Nanobody mutations against a Spirochaetales DUF3783 protein

The nanobody covered a surface of the DUF3783 domain-containing protein from Spirochaetales made up of a short strand, a loop carrying a tryptophan, and helices bearing several acidic side chains. All structures and binding effects described here were computed, and experiments would be needed to confirm them.

Target sequence: MNNPVIVMHGFTHEQMISIMRAAKAAAKEAGVDPLSIAFSSSTPTNMEWKLKDLIAEVREEHEYMKKNPPNGGRVV

Starting nanobody: QVQLQESGGGLVQAGGSLRLSCAASGYGSGIRAMGWYRQAPGKEREFVAAILRSGSTNYADSVKGRFTISRDNAKNTVYLQMNSLKPEDTAVYYCAAIVSLLGGRDYWGQGTQVTVSS

Modelled complex:
């Protein structure tokens, strides 16, 4: 799976929502499916992981959430 | 909502071994990763080891080759096998869990004391 990944660090929850919305709009303009983008935020625990492991887990969560959406919407 | 319970800490001589356990409970949601951190008096909490949902493991350089993290998926439990213990391993060991990689919070256990005497 080659979904693009965006990892955010240091934003508030409201800021993350705004950034995700803008990133999806920009992706659409650039010919990228906005729904394919896997987003993540860092926490104290996952900052110590190897980057490739973080990317792989974010992609897996993205696919899981597409198939199992909470309350019929996205998690945010 | 995720509750973490550590066990297995104690006093051990240098060169000895201990196995820590961390059982997770609280919901049906999958845990994305579990791991161990430690904090010695007067120091900041530091990373020890993590096991990701994929099975990938990550270790701090200071424990690599001596500590092994593993998981029992049926029990939602992770273990930290600590071999060749040194006095500098003395700390409170905390279990941590991440339920979501987007907007999620870390969940922490209460900690278990490990004391390695020389």
């Amino acid at each position: 799976m080659n979904n693009p990944v965006i990892v955010m660090h240091g934003f508030t929850h409201e800021q993350m929502i705004s950034i995700m919305r803008a990133a999806k709009a920009a992706a659409k303009e650039a010919g990228v499916d906005p729904l394919s983008i896997a987003f993540s935020s860092s926490t104290p625990t996952n900052m110590e992981w190897k980057l490739k492991d973080l990317i792989a887990e974010v992609r897996e969560e993205h696919e899981y959430m597409k198939k199992n959406p909470p309350n019929g919407g996205r998690v945010v | 909502q995720v509750q973490l319970q550590e066990s297995g800490g104690g006093l051990v001589q240098a060169g000895g071994s201990l196995r820590l356990s961390c059982a997770a409970s609280g919901y049906g949601s999958g845990i994305r990763a579990m791991g161990w951190y430690r904090q010695a008096p007067g120091k900041e909490r530091e990373f020890v080891a993590a096991i990701l949902r994929s099975g990938s493991t990550n270790y701090a350089d200071s424990v690599k080759g001596r500590f092994t993290i593993s998981r029992d998926n049926a029990k939602n439990t992770v273990y930290l096998q600590m071999n060749s213990l040194k006095p500098e391993d003395t700390a409170v060991y905390y279990c941590a869990a991440i339920v979501s990689l987007l907007g999620g919070r870390d969940y922490w256990g209460q900690g278990t004391q490990v004391t390695v005497s020389s």

Residues are numbered sequentially along each chain, without an antibody numbering scheme. Every mutation was in the binder, and each mutant was compared with the reference, the best design up to that point.

I98L ranked far higher than the starting design and became the reference. This CDR3 side chain kept its packing against target Asn46 and Trp49 and exchanged Thr45 for Thr43, while binder Ser100 lost a hydrogen bond to target Glu61. Leucine branches farther from the backbone than isoleucine, which may have fitted the target loop better.

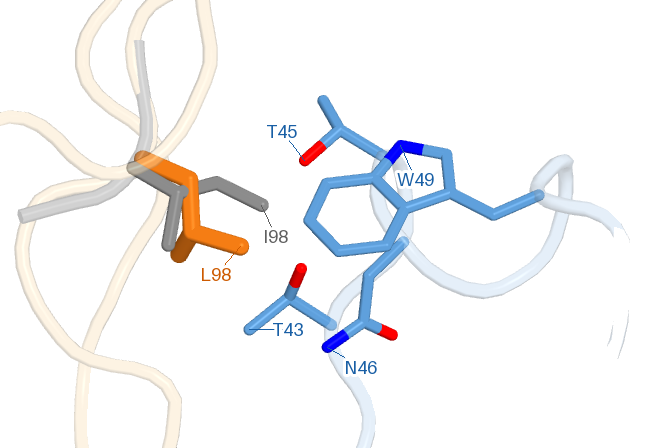
I98L beside target Thr43, Thr45, Asn46 and Trp49, with the old side chain in gray, the new one in orange and target residues in blue. Each close-up shows one of several predicted models, with close polar atoms joined by dashes; the text counts only contacts that most of the models share.

R53S/R105L was predicted to be very damaging. In CDR2, Arg53 had only grazed target Glu57, whereas serine hydrogen-bonded to it. In CDR3, position 105 lost its faint contact with target Thr43. These contacts did not explain the drop, although removing two positive charges near an acidic surface could have contributed.

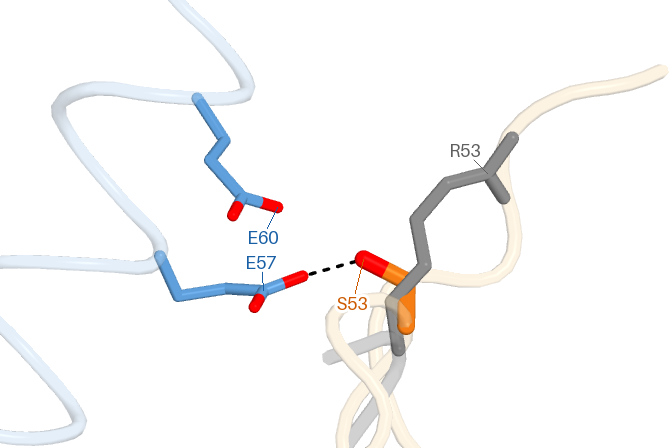
R53S with target Glu57 and Glu60.

With G30N/A33G/S56A/G103R the modelled interaction got stronger, and all four mutations were carried forward. Asn30 gave CDR1 a contact with target Tyr64, binder Ala56 settled against target Asp53, and Gly33 largely lost touch with target Trp49. Arg103 gave up the backbone hydrogen bond to target Ser41, but binder Leu102 gained backbone bonds to Ser41 and Glu61. Binder Asn58 switched its hydrogen bonding from target Lys50 and Asp53 to the Glu48 backbone. No single mutation could be credited.

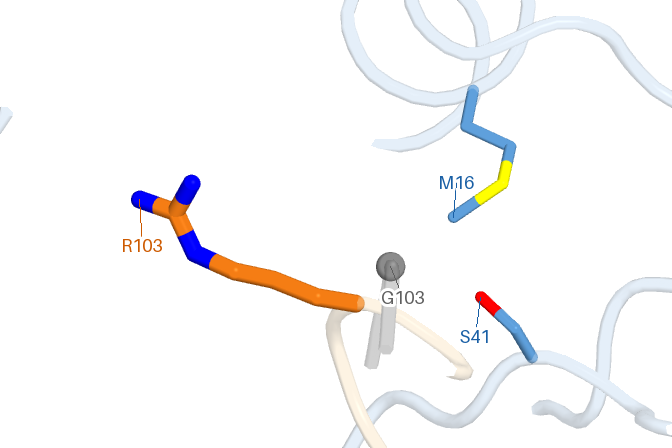
G103R with target Met16 and Ser41.

R32H/A50Y/L98I/L101G ranked far lower, and the binder shifted on the target. In CDR1, Arg32's salt bridges to target Glu57, Glu60 and Glu61 gave way to a histidine hydrogen bond with Glu61. Gly101 in CDR3 kept a backbone bond to target Ser41 but lost the leucine's packing on Trp49, Glu57, Val58 and Glu61, and position 98 reverted to isoleucine. Tyr50 made new contacts with target Trp49, Lys50 and Asp53, apparently too little compensation.

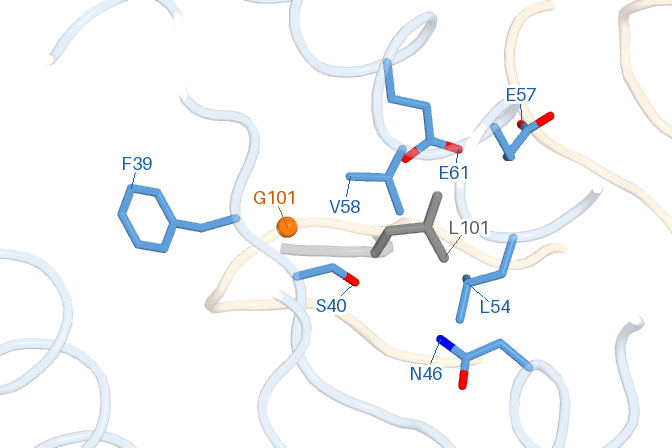
L101G among target Phe39, Ser40, Asn46, Leu54, Glu57, Val58 and Glu61.

N30D was predicted to be tolerated, with no clear gain, so the reference stayed. Aspartate only brushed target Tyr64, where asparagine had packed against it, suggesting that this contact contributed little.

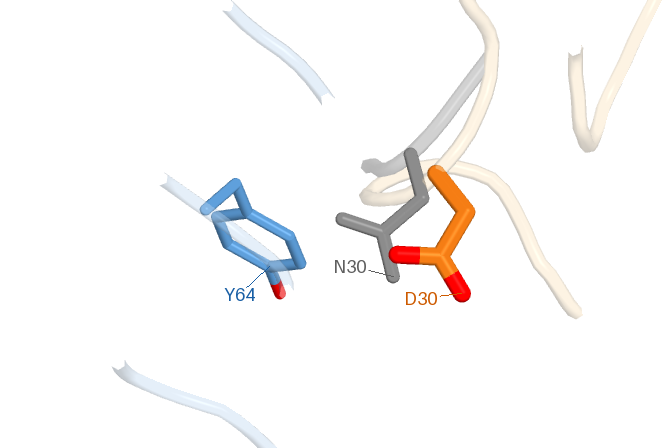
N30D beside target Tyr64.

D106T made the modelled interaction much weaker. Asp106 in CDR3 had hydrogen-bonded to target Thr43 and Thr45, including the Thr45 backbone, and packed against both. Threonine scarcely reached either. A carboxylate can accept several hydrogen bonds at once, and a lone hydroxyl on a shorter side chain probably could not replace it.

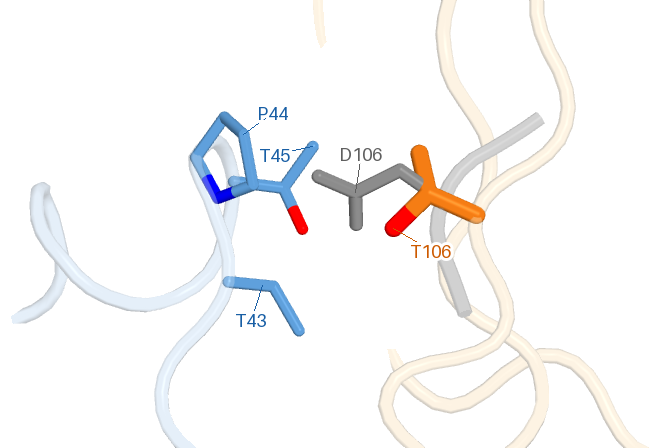
D106T with target Thr43, Pro44 and Thr45.

S54K ranked level with the reference and was not kept. This CDR2 position retained its backbone hydrogen bond to target Glu57 but lost the side-chain bond. In exchange, lysine lay along target Ala56, Glu57 and Glu60 and formed a salt bridge with Glu60. The gains and losses seemed to cancel.

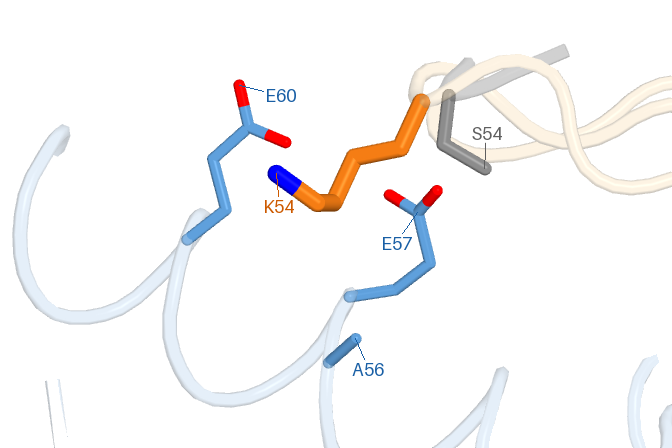
S54K with target Ala56, Glu57 and Glu60.

N58K/R105L was predicted to be advantageous and became the new reference. Lys58 in CDR2 kept the hydrogen bond to the target Glu48 backbone and added packing against that residue, bringing a positive charge near an acid. Leu105, like the arginine, only skimmed target Thr43, and binder Ala56 lost its packing on target Asp53. The contacts pointed toward Lys58, but it was never tested alone. Since R105L had also accompanied R53S, it was evidently not harmful in every setting.

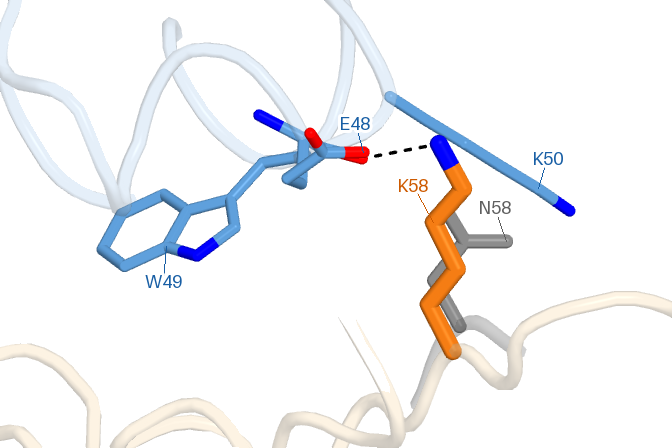
N58K with target Glu48, Trp49 and Lys50.

R53M left the modelled interaction essentially unchanged and was set aside. Methionine made a backbone hydrogen bond to target Glu57, which arginine had hardly contacted. Positive charge therefore seemed dispensable here, which weakened the charge explanation for R53S/R105L.

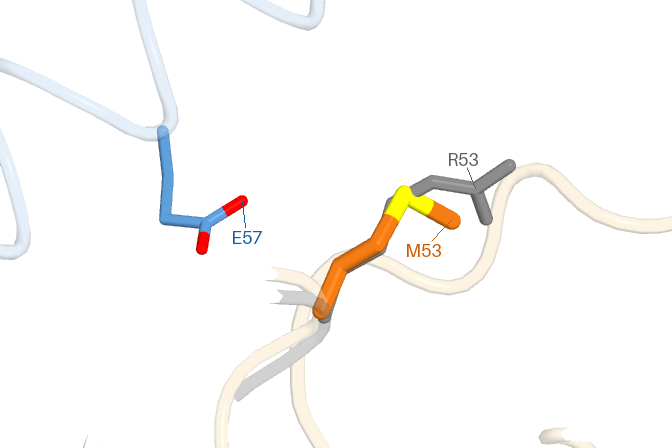
R53M beside target Glu57.

N30S ranked about the same, and Asn30 was retained. Serine had no lasting contact with target Tyr64, while framework Tyr37 gained a hydrogen bond to the target Thr45 backbone. As with N30D, the Tyr64 contact appeared optional.

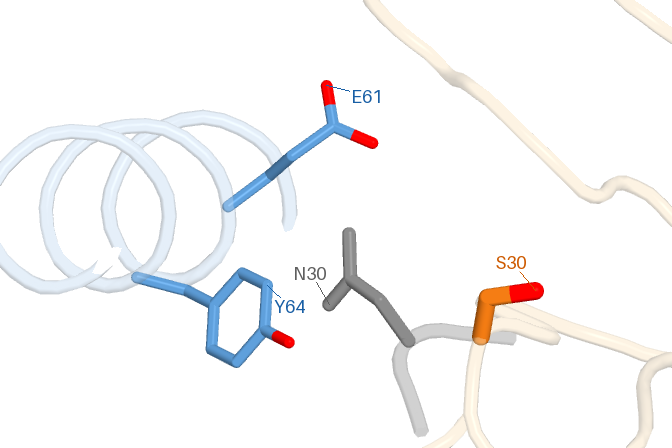
N30S with target Glu61 and Tyr64.

For L101F, the predicted effect was severely damaging. Leucine had packed among target Asn46, Trp49, Glu57 and Val58. Phenylalanine kept the last three, added Ser40, Leu54 and Glu61, and preserved the backbone pairing with Ser41, but binder Arg32 lost its salt bridge to target Glu57. The ring may have been too bulky, disturbing its neighbours even as it touched more of the target.

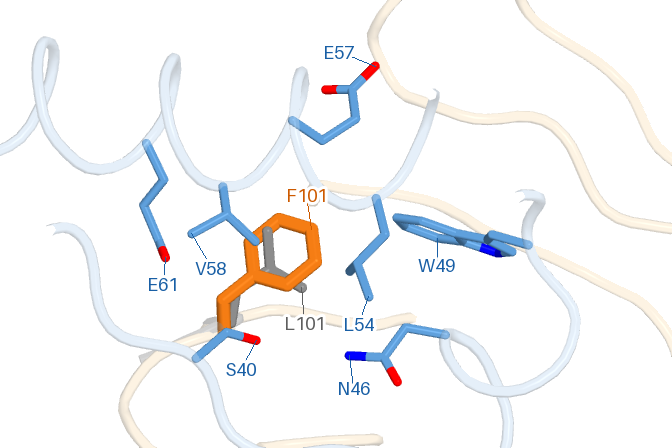
L101F among target Ser40, Asn46, Trp49, Leu54, Glu57, Val58 and Glu61.

S54P/V99R ranked far below the reference, and no reliable binding arrangement was obtained. Ser54 had bonded to target Glu57 through both backbone and side chain, and proline has neither a backbone NH nor a hydroxyl to offer. Val99 in CDR3 had been only marginally in contact with target Glu61, but arginine might have disturbed that loop. Either could have been responsible.

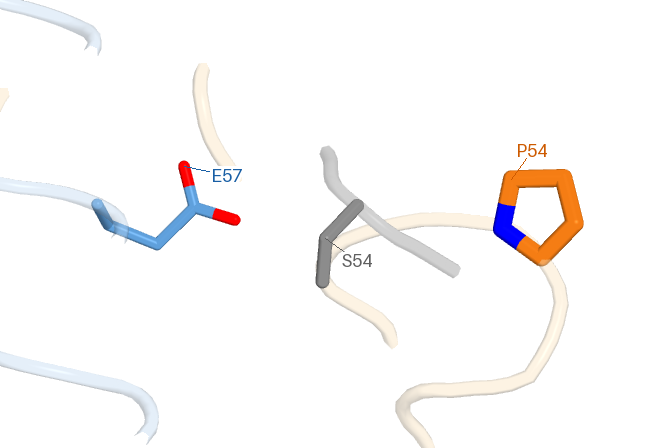
S54P beside target Glu57, with the mutant laid onto the reference's pose.

S29L/N30L/L52M/L101I was predicted to be highly damaging, and its placement on the target was uncertain. Positions 29 and 30 had lain by target Tyr64, whereas Leu52 in CDR2 and Leu101 had both packed on target Trp49 and Glu57. Reshaping the two leucines seemed the likelier cause, since position 30 had accepted other residues.

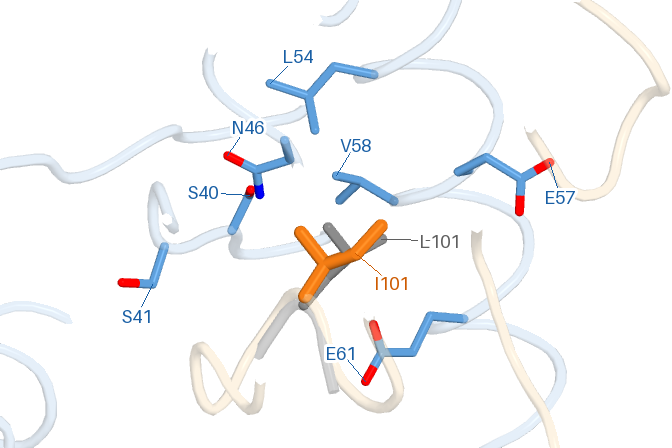
L101I with target Ser40, Ser41, Asn46, Leu54, Glu57, Val58 and Glu61.

Under R32L the modelled interaction became far weaker. Arginine had formed a salt bridge with target Glu57 and packed on Glu60 and Glu61, while leucine only grazed Glu61. Binder Ser54 and Lys58 also lost their hydrogen bonds to the target. A long, positive side chain probably suited this acidic patch and helped hold CDR2 in position.

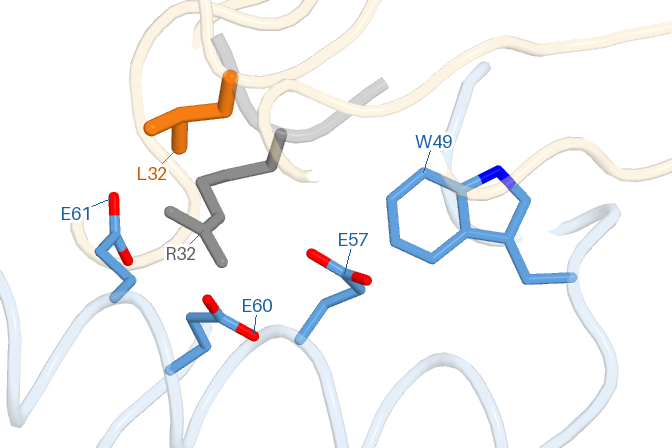
R32L with target Trp49, Glu57, Glu60 and Glu61.

L98F/S100N/L101V/L102V ranked much lower and yielded no dependable model of the complex. It replaced three CDR3 leucines that packed on the target, including Leu102 against target Met20, Phe39 and Met65, along with Ser100 at the edge of target Glu61. Valines may have underfilled their sites and phenylalanine crowded its own, but the effects could not be separated.

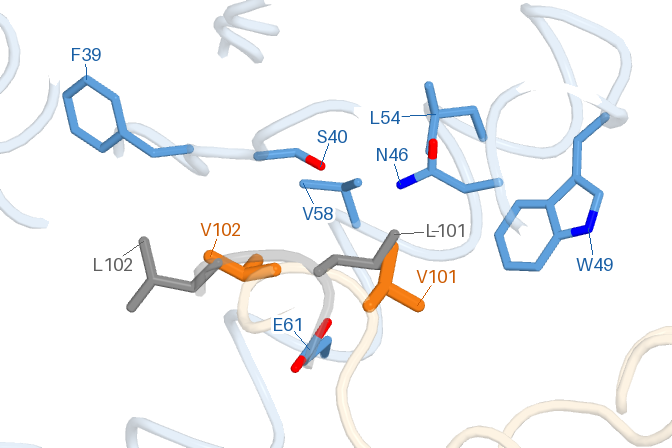
L101V/L102V with target Phe39, Ser40, Asn46, Trp49, Leu54, Val58 and Glu61.

L52A/S54D weakened the modelled interaction sharply. Alanine lost the leucine's packing on target Trp49 and Asp53 and barely reached Glu57. Asp54 made no steady contact, plausibly because Glu57 repelled it. Binder Leu101 also lost its packing on Trp49, so the disruption extended into CDR3.

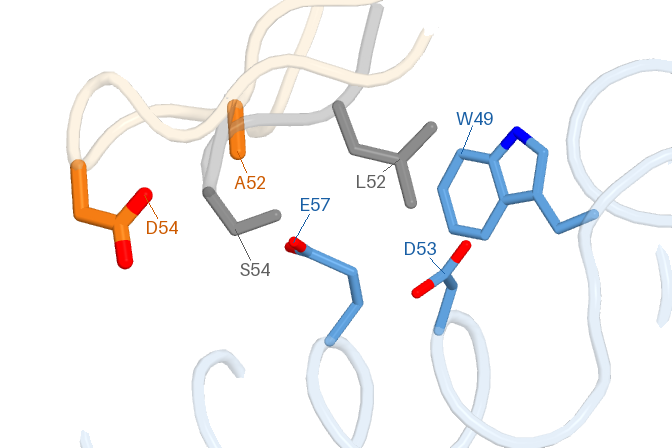
L52A/S54D with target Trp49, Asp53 and Glu57.

L52N/S100N was predicted to be strongly damaging. Asn52 still touched target Trp49 and hydrogen-bonded to Asp53, but no longer packed on Glu57. Binder Ser54 lost both bonds to Glu57, which formed a salt bridge with binder Arg53 instead. Asn100 remained as peripheral as serine, so the polar replacement of Leu52 was the more plausible cause.

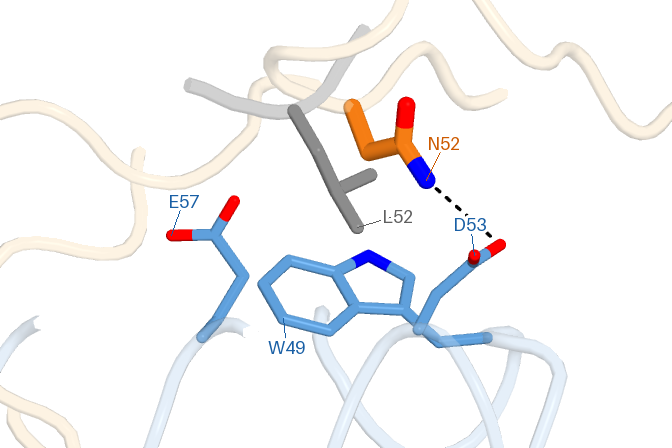
L52N with target Trp49, Asp53 and Glu57.

L52V/G104N ranked far lower. Valine kept contact with target Trp49 and Glu57 but fell short of Asp53, while Asn104 in CDR3 packed on target Thr43. Binder Arg53 again paired with Glu57, but binder Ser54 lost its side-chain bond to that residue and Leu102 its backbone bond to target Ser41. A shorter side chain at 52 or the loss of a flexible glycine could each have mattered.

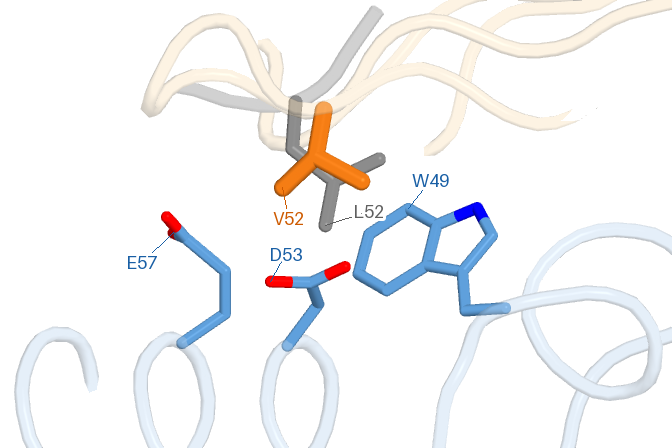
L52V with target Trp49, Asp53 and Glu57.

The best design overall carried G30N/A33G/S56A/N58K/I98L/G103R/R105L. It ranked far higher than the start, and its interface was predicted with confidence.

Final nanobody: QVQLQESGGGLVQAGGSLRLSCAASGYGSNIRGMGWYRQAPGKEREFVAAILRSGATKYADSVKGRFTISRDNAKNTVYLQMNSLKPEDTAVYYCAALVSLLRGLDYWGQGTQVTVSS

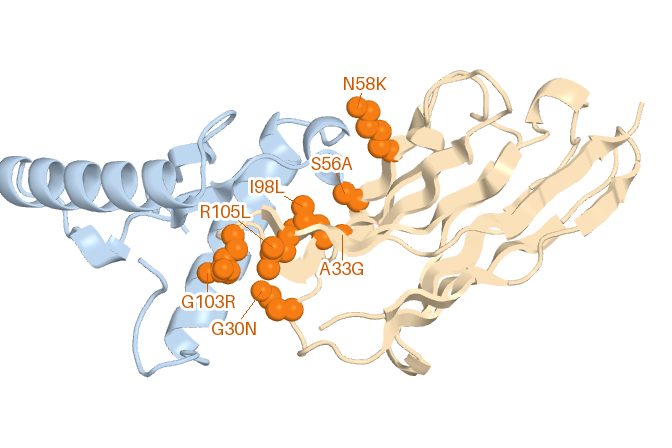
The whole final complex, with the target in pale blue, the binder in pale orange and side chains that differ from the start as orange spheres.

Against this target, the predictions favored leucines around target Trp49: at binder position 98 over isoleucine, at 101 over phenylalanine, and probably at 52, although that position was only changed alongside others. Binder Leu102 covered target Met20, Phe39 and Met65, and the CDR3 backbone bonded to the strand at target Ser40 and Ser41. The favored polar anchors were binder Arg32 facing target Glu57, Glu60 and Glu61, and binder Asp106 at target Thr43 and Thr45. Binder position 54 accepted serine or lysine, both bonding to target Glu57, and Lys58 appeared to suit target Glu48. Binder position 30 allowed small polar residues, and 53 allowed methionine. The predictions argued against an aromatic ring at 101, leucine at 32 and threonine at 106. Less directly, they disfavored smaller or polar residues at 52, smaller or β-branched ones at 101, and proline or an acid at 54.